Client: What stands out at this site on the target, a site-specific adenine DNA-methyltransferase from Mycoplasmatota?

Consultant: A phenylalanine on a helix, surrounded by binder side chains, beside a target strand that pairs with the binder's first strand. All structures and binding outcomes here are computed, not measured.

Client: The target sequence is: MINLISIKNPNLILEPSSGTGNFYFELIKKYDKNNVKAIEIDKKIAHKNAIIDSYFNTAFKADVIIGNTPYVSFKDIQNKPQSNLLFHKPNLYMFFFEKAIHDLNENGELIFIVPNSILTNTSNKKINEEIYNNF

The starting 78-residue minibinder, our first parent sequence, is: MRFRFRFLIVIIRKAKDEDGNPVFLIFILFEEEIDEGDGSPTASFRLFLAFSAGDPDELFRFLFRFLRRFRRRRRRIR

Backbone model:
């Protein structure tokens, strides 16, 4: 998964929701630890190298922004982020996309992963149908 | 051959087109397990879609439409 990063020598890699550090600890095997920042809001699950804060309180600019996206329905978001581009009560992961696009440097890349467990069985069926129709 | 989704991966790159204009390049990949019929599943990433957007509004309209297709409507108790 981290092999999808195309930038060879990024000045900063940011993981905005790092959790227990599954991606973070793989990132620092390949990249200089001083060039990797990880954020996690939940002190109870945050790994030892995580910045304990909301991503939406941070002001990083990064060459690579990578990780899993949190899945929280709009109604369940406790501190709703400000948004200029999103409408219709979006899921929290859409706010992550918006901020991450803003936080990318020129020629930067964003790599967000949406695991199957976030998608419903119906969503999996539709994705399979679209893949089938395109091949 | 059967496809099983594990992940959907959204890649967005800030880039410039051939004329030097700023663009967003969007790549949607999925990780699939391919059963070759011998019980040894193989996982691979395959490009599902490539798209380019000239501005953030176009980018987020695409993401919103694409990702919402896979959300279930609110469940009713049966």

Take I9M+I12W. Binder I9 touches target L4, while I12 nestles against F97, I101 and L110. What is this likely to do to binding?

Consultant: Likely diminish it greatly. No reliable pose emerges, so new contacts are unknown. Tryptophan may be too bulky for that recess, though I9M could contribute.

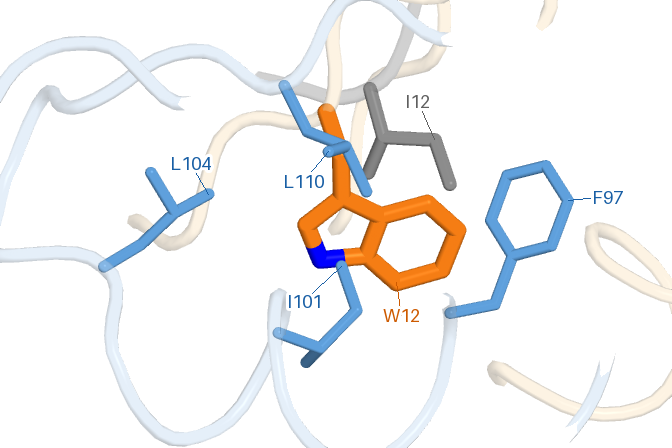
I12W, overlaid on the earlier pose, near target F97, I101 and L110, with old side chains gray, new ones orange and target residues blue. These views use one predicted model apiece and draw its polar contacts as dashes; the discussion ignores those that don't recur across predictions.

Client: What happens to predicted binding with V10E+F48L? Binder V10 rests on target F97, and F48 grazes E130.

Consultant: It weakens. E10 hydrogen-bonds to target Y93 and touches F97 and V114, while L48 reaches I131 and F135. Burying a charge among hydrophobic residues probably costs more than the hydrogen bond repays.

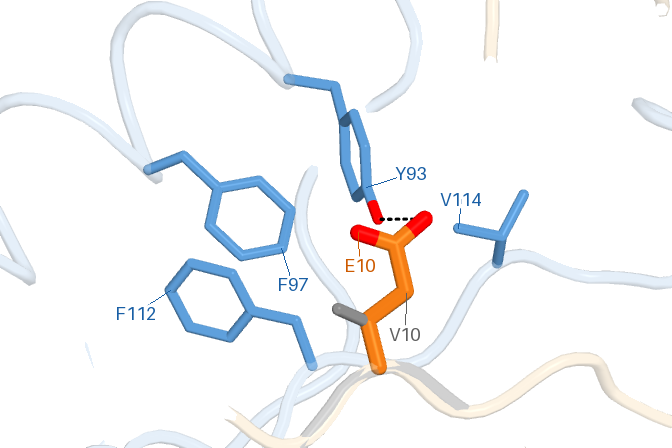
V10E with target Y93, F97, F112 and V114.

Client: Would predicted binding suffer with K14R+R46Y? Binder K14 lies against target I101 and L104, hydrogen-bonding to their backbone; R46 skims F135.

Consultant: Yes, it would. The binder shifts, R14 trades those contacts for target E106, and Y46 finds no stable partner. Either edit could be responsible.

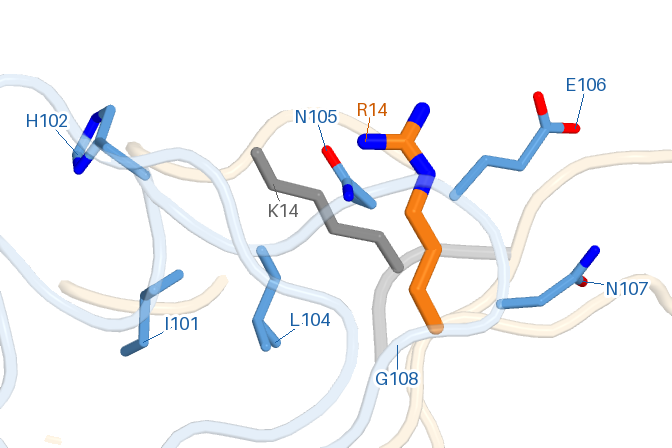
K14R with target I101, L104 and E106.

Client: What's the computed verdict on F30Y+L67F? Binder F30 touches target I131, and L67 touches Y93 and F97.

Consultant: Favorable: stronger predicted binding, so this becomes the parent sequence. Y30 has no lasting contact, but F67 adds target M94 and V114. The larger ring plausibly fills that hydrophobic hollow better, though the edits aren't separated.

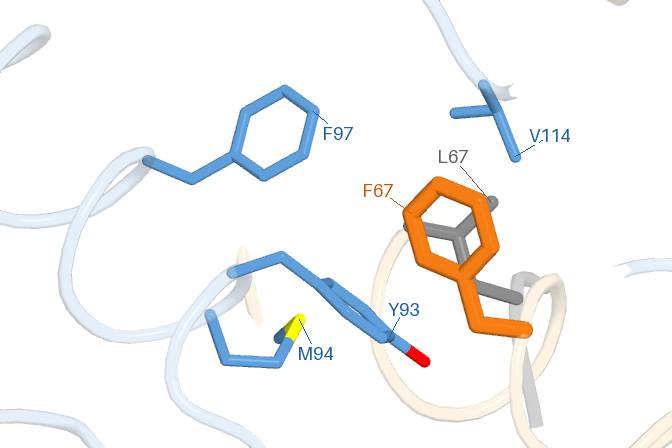
L67F with target Y93, M94, F97 and V114.

Client: What happens to modelled affinity with F5N+F70H? Binder F5 contacts target N116 and I127; F70 covers L119, S123 and I127.

Consultant: Modelled affinity holds steady, so the parent sequence stays. N5 only brushes target N116, and H70 sits against I118 and L119. Neither phenylalanine seems essential.

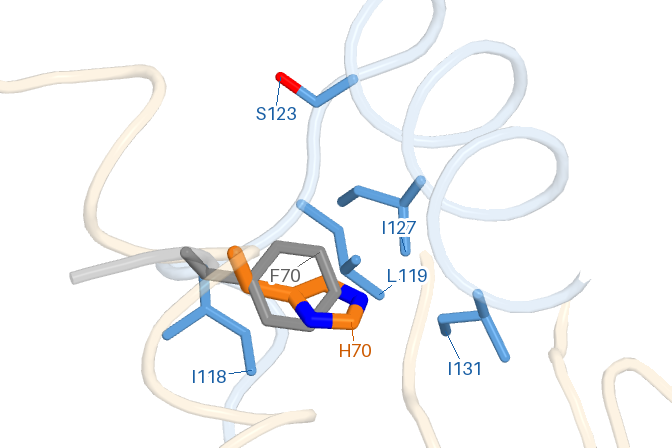
F70H with target I118, L119, S123 and I127.

Client: Is F7A+F60L predicted to bind better, worse or the same? Binder F7 leans on target I113 and P115; F60 spans L85, L86, F97, E98 and I101.

Consultant: About the same. A7 makes only glancing contact, while L60 retains target F97, E98 and I101. Those may be the contacts that matter most at binder position 60.

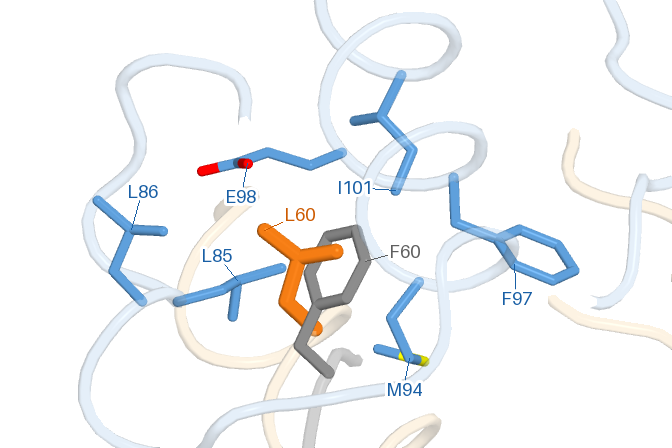
F60L with target L85, L86, F97, E98 and I101.

Client: What is F7M+R13I likely to do to binding? Besides removing that F7 ring, it replaces binder R13, which forms a salt bridge with target E109.

Consultant: Likely very little. M7 grazes target L119, I13 loses the bridge, and backbone bonds to N116 disappear. New contacts from binder L8 and I9 to target V114 and I113 may compensate.

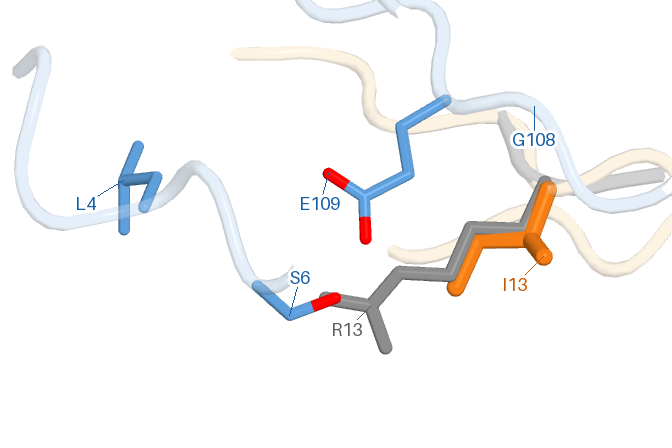
R13I with target G108 and E109.

Client: And if we go with R2W+R73Q? Binder R2 has no regular partner, and R73 sits near target K126, another positive charge.

Consultant: Predicted binding is roughly unchanged. W2 also stays unengaged, and Q73 hardly reaches K126. Any repulsion removed was presumably weak.

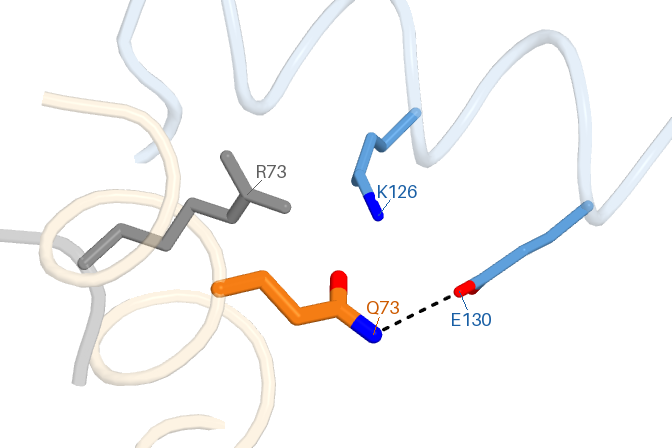
R73Q near target K126 and E130, with the old binder overlaid on the new pose.

Client: Would F7Y+L59F hurt predicted binding? Binder F7 meets target I113 and P115, and L59 meets I101.

Consultant: Yes, severely. Y7 keeps only I113 and F59 still touches I101, but the binder moves and its K14 loses hold of I101. Extra bulk at either position may push the partners out of alignment.

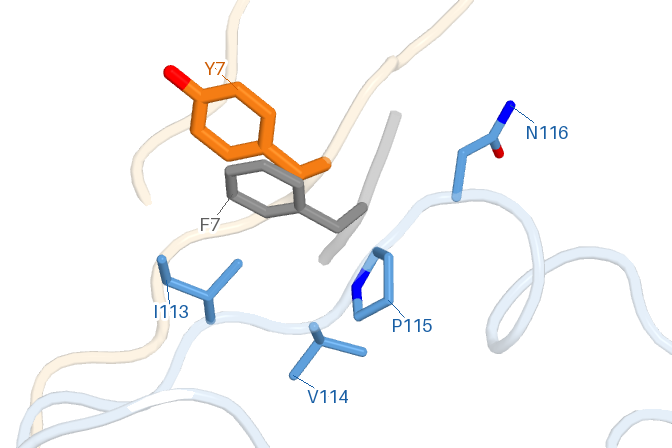
F7Y with target I113, V114, P115 and N116.

Client: What's the verdict on A15I+L59A? Binder A15 brushes target N107, and L59 again gives up its side chain against I101.

Consultant: Indifferent: no real predicted change, despite a shifted pose. I15 still only brushes N107, and A59 scarcely reaches I101. Binder position 59 apparently tolerates shrinking.

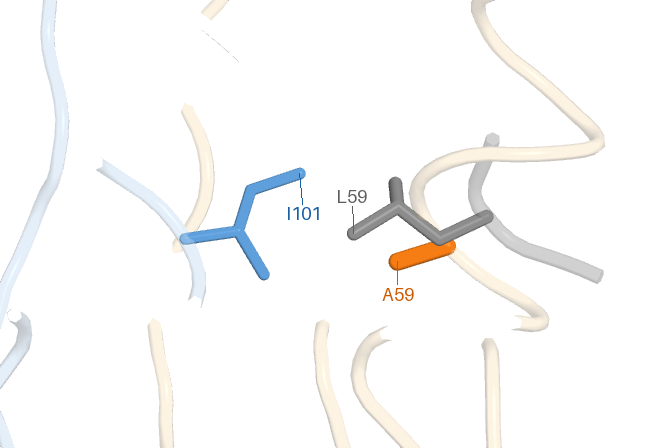
L59A with target I101.

Client: How does computed affinity respond to I12S+F70Y? Binder I12 sits among target F97, I101 and L110; F70 lies over L119, S123 and I127.

Consultant: Computed affinity falls. S12 loses that cluster and its backbone pairing with L110, Y70 keeps only L119, and the strand pairing slips. Since position 70 accepted histidine, I suspect the serine, too small and polar to anchor the strand.

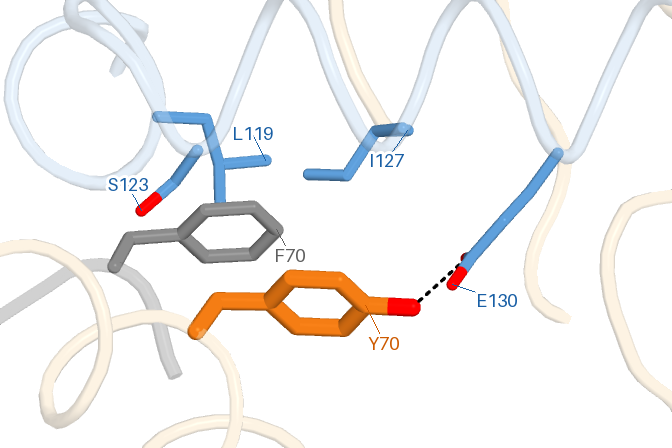
F70Y with target L119, S123, I127 and E130.

Client: Is F60M+L63E better, worse or the same in the predictions? Binder F60 stretches from target L85 to I101, and L63 presses on F97.

Consultant: Much worse. M60 keeps most of its partners and E63 still meets F97, but the pose changes. With leucine tolerated at 60, the likelier cause is a carboxylate against that hydrophobic ring.

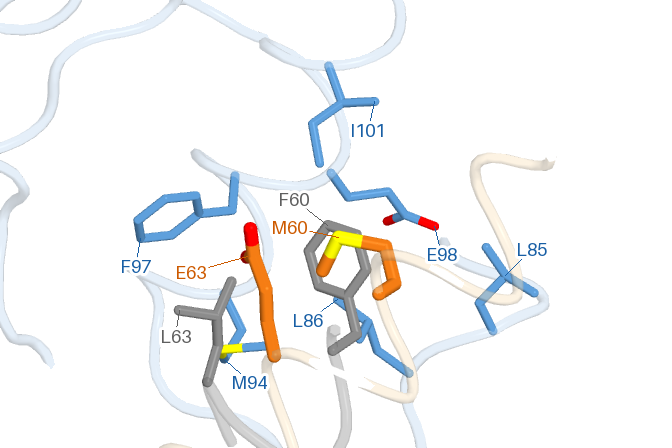
F60M+L63E with target L85, L86, F97 and I101.

Client: What should M1W+F7I do to binding? Binder M1 skims target Y132, and F7 contacts I113 and P115.

Consultant: Probably nothing much. W1 makes no consistent contact, I7 just grazes I113, and the pose shifts. Again the ring at binder position 7 looks dispensable.

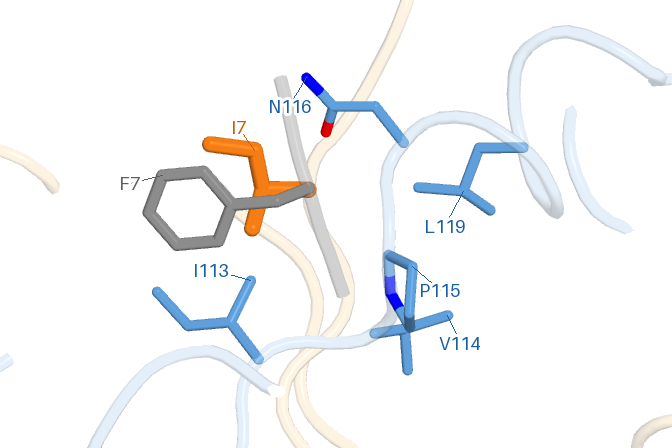
F7I with target I113, P115 and N116.

Client: What happens with L29M+R69M? Binder L29 touches target L4, and R69 forms a salt bridge with E130.

Consultant: Predicted binding stays about level. M29 preserves the L4 contact, while M69 hardly meets E130. That bridge seems to add little, perhaps because water competes for the charges.

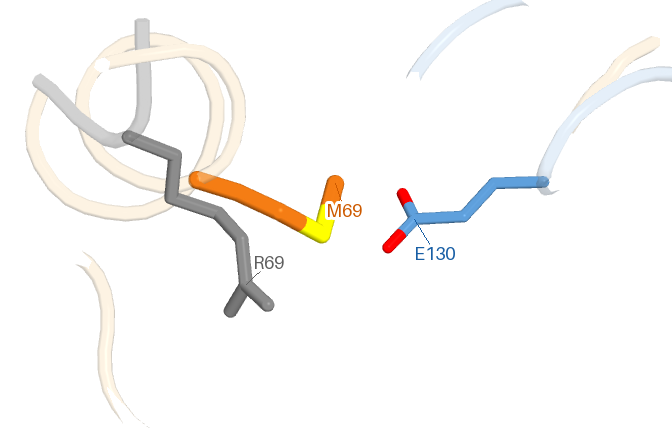
R69M with target E130.

Client: Would modelled binding suffer with K14R+F64L? Binder K14 holds target I101 and L104, and F64 touches M94.

Consultant: No, it would hold steady. R14 keeps L104 and its hydrogen bond, and L64 touches target H88 and M94. Arginine can evidently fit, so the earlier predicted loss may reflect R46Y or the different parent sequence.

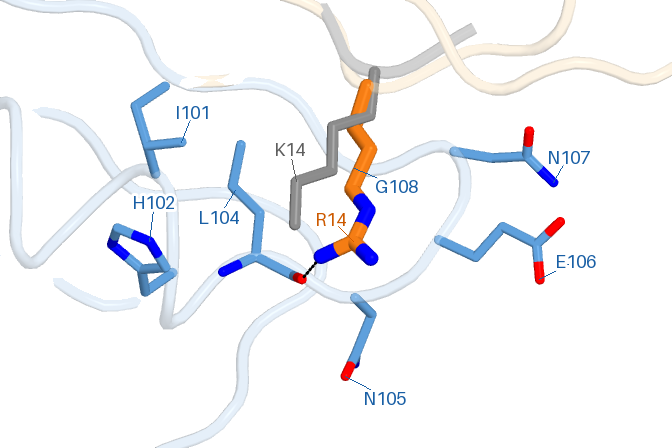
K14R with target I101, L104, N107 and G108.

Client: What's the computed verdict on F7S+E32V? Binder F7 rests on target I113 and P115, while E32 has no settled contact.

Consultant: Favorable: predicted binding strengthens, and both edits carry forward. S7 touches P115, and V32 reaches target I131 and F135. Binder F3 also gains F135, and Y30 gains I127. Most other replacements of F7 came in neutral variants, so valine suiting this hydrophobic patch is the likelier explanation, though unproven.

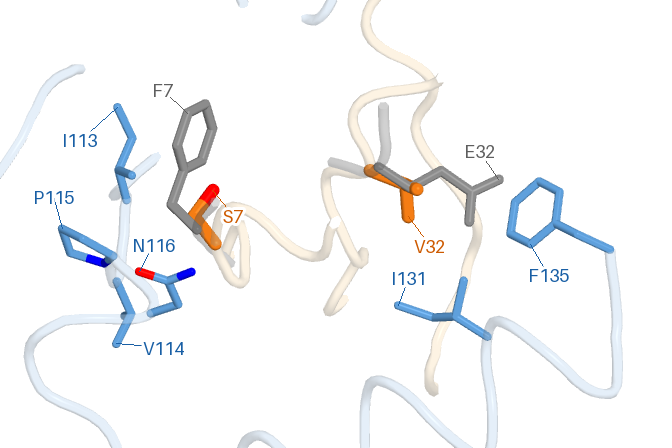
F7S+E32V with target I113, P115, I131 and F135.

Client: Which design is best overall?

Consultant: That one, carrying F7S+F30Y+E32V+L67F. It is predicted to bind better than the start, with a confidently modelled interface: MRFRFRSLIVIIRKAKDEDGNPVFLIFILYEVEIDEGDGSPTASFRLFLAFSAGDPDELFRFLFRFFRRFRRRRRRIR

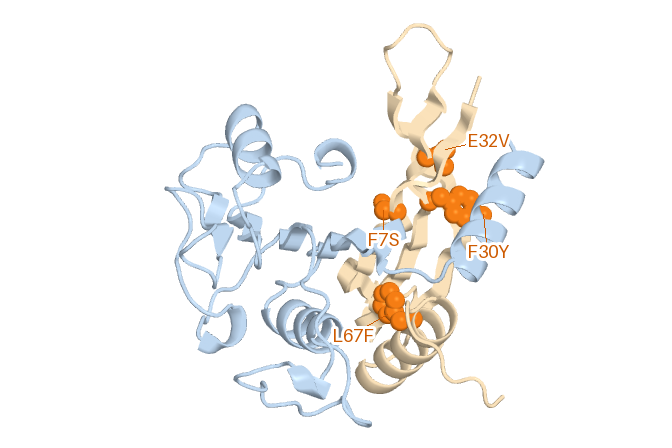
The final complex, with the target pale blue, the binder pale orange and side chains differing from the start as orange spheres.

Client: So what does this target want from a binder?

Consultant: The predictions favor a strand whose backbone, at binder positions 6 to 14, pairs with the target from N116 back to N107, alongside hydrophobic cover for target F97 and I101. That means valine at binder position 10, isoleucine at 12, leucine at 63, phenylalanine or leucine at 60, and apparently an aromatic ring at 67. Lysine at 14 bonds to the target backbone, and valine at 32 appears to suit target I131 and F135. Position 7 can be small, and the salt bridges from 13 and 69 seem optional.

Because the edits came in pairs, the cautions are inferences: avoid negative charge at binder positions 10 and 63, very large or small polar residues at 12, and tyrosine at 7 combined with phenylalanine at 59.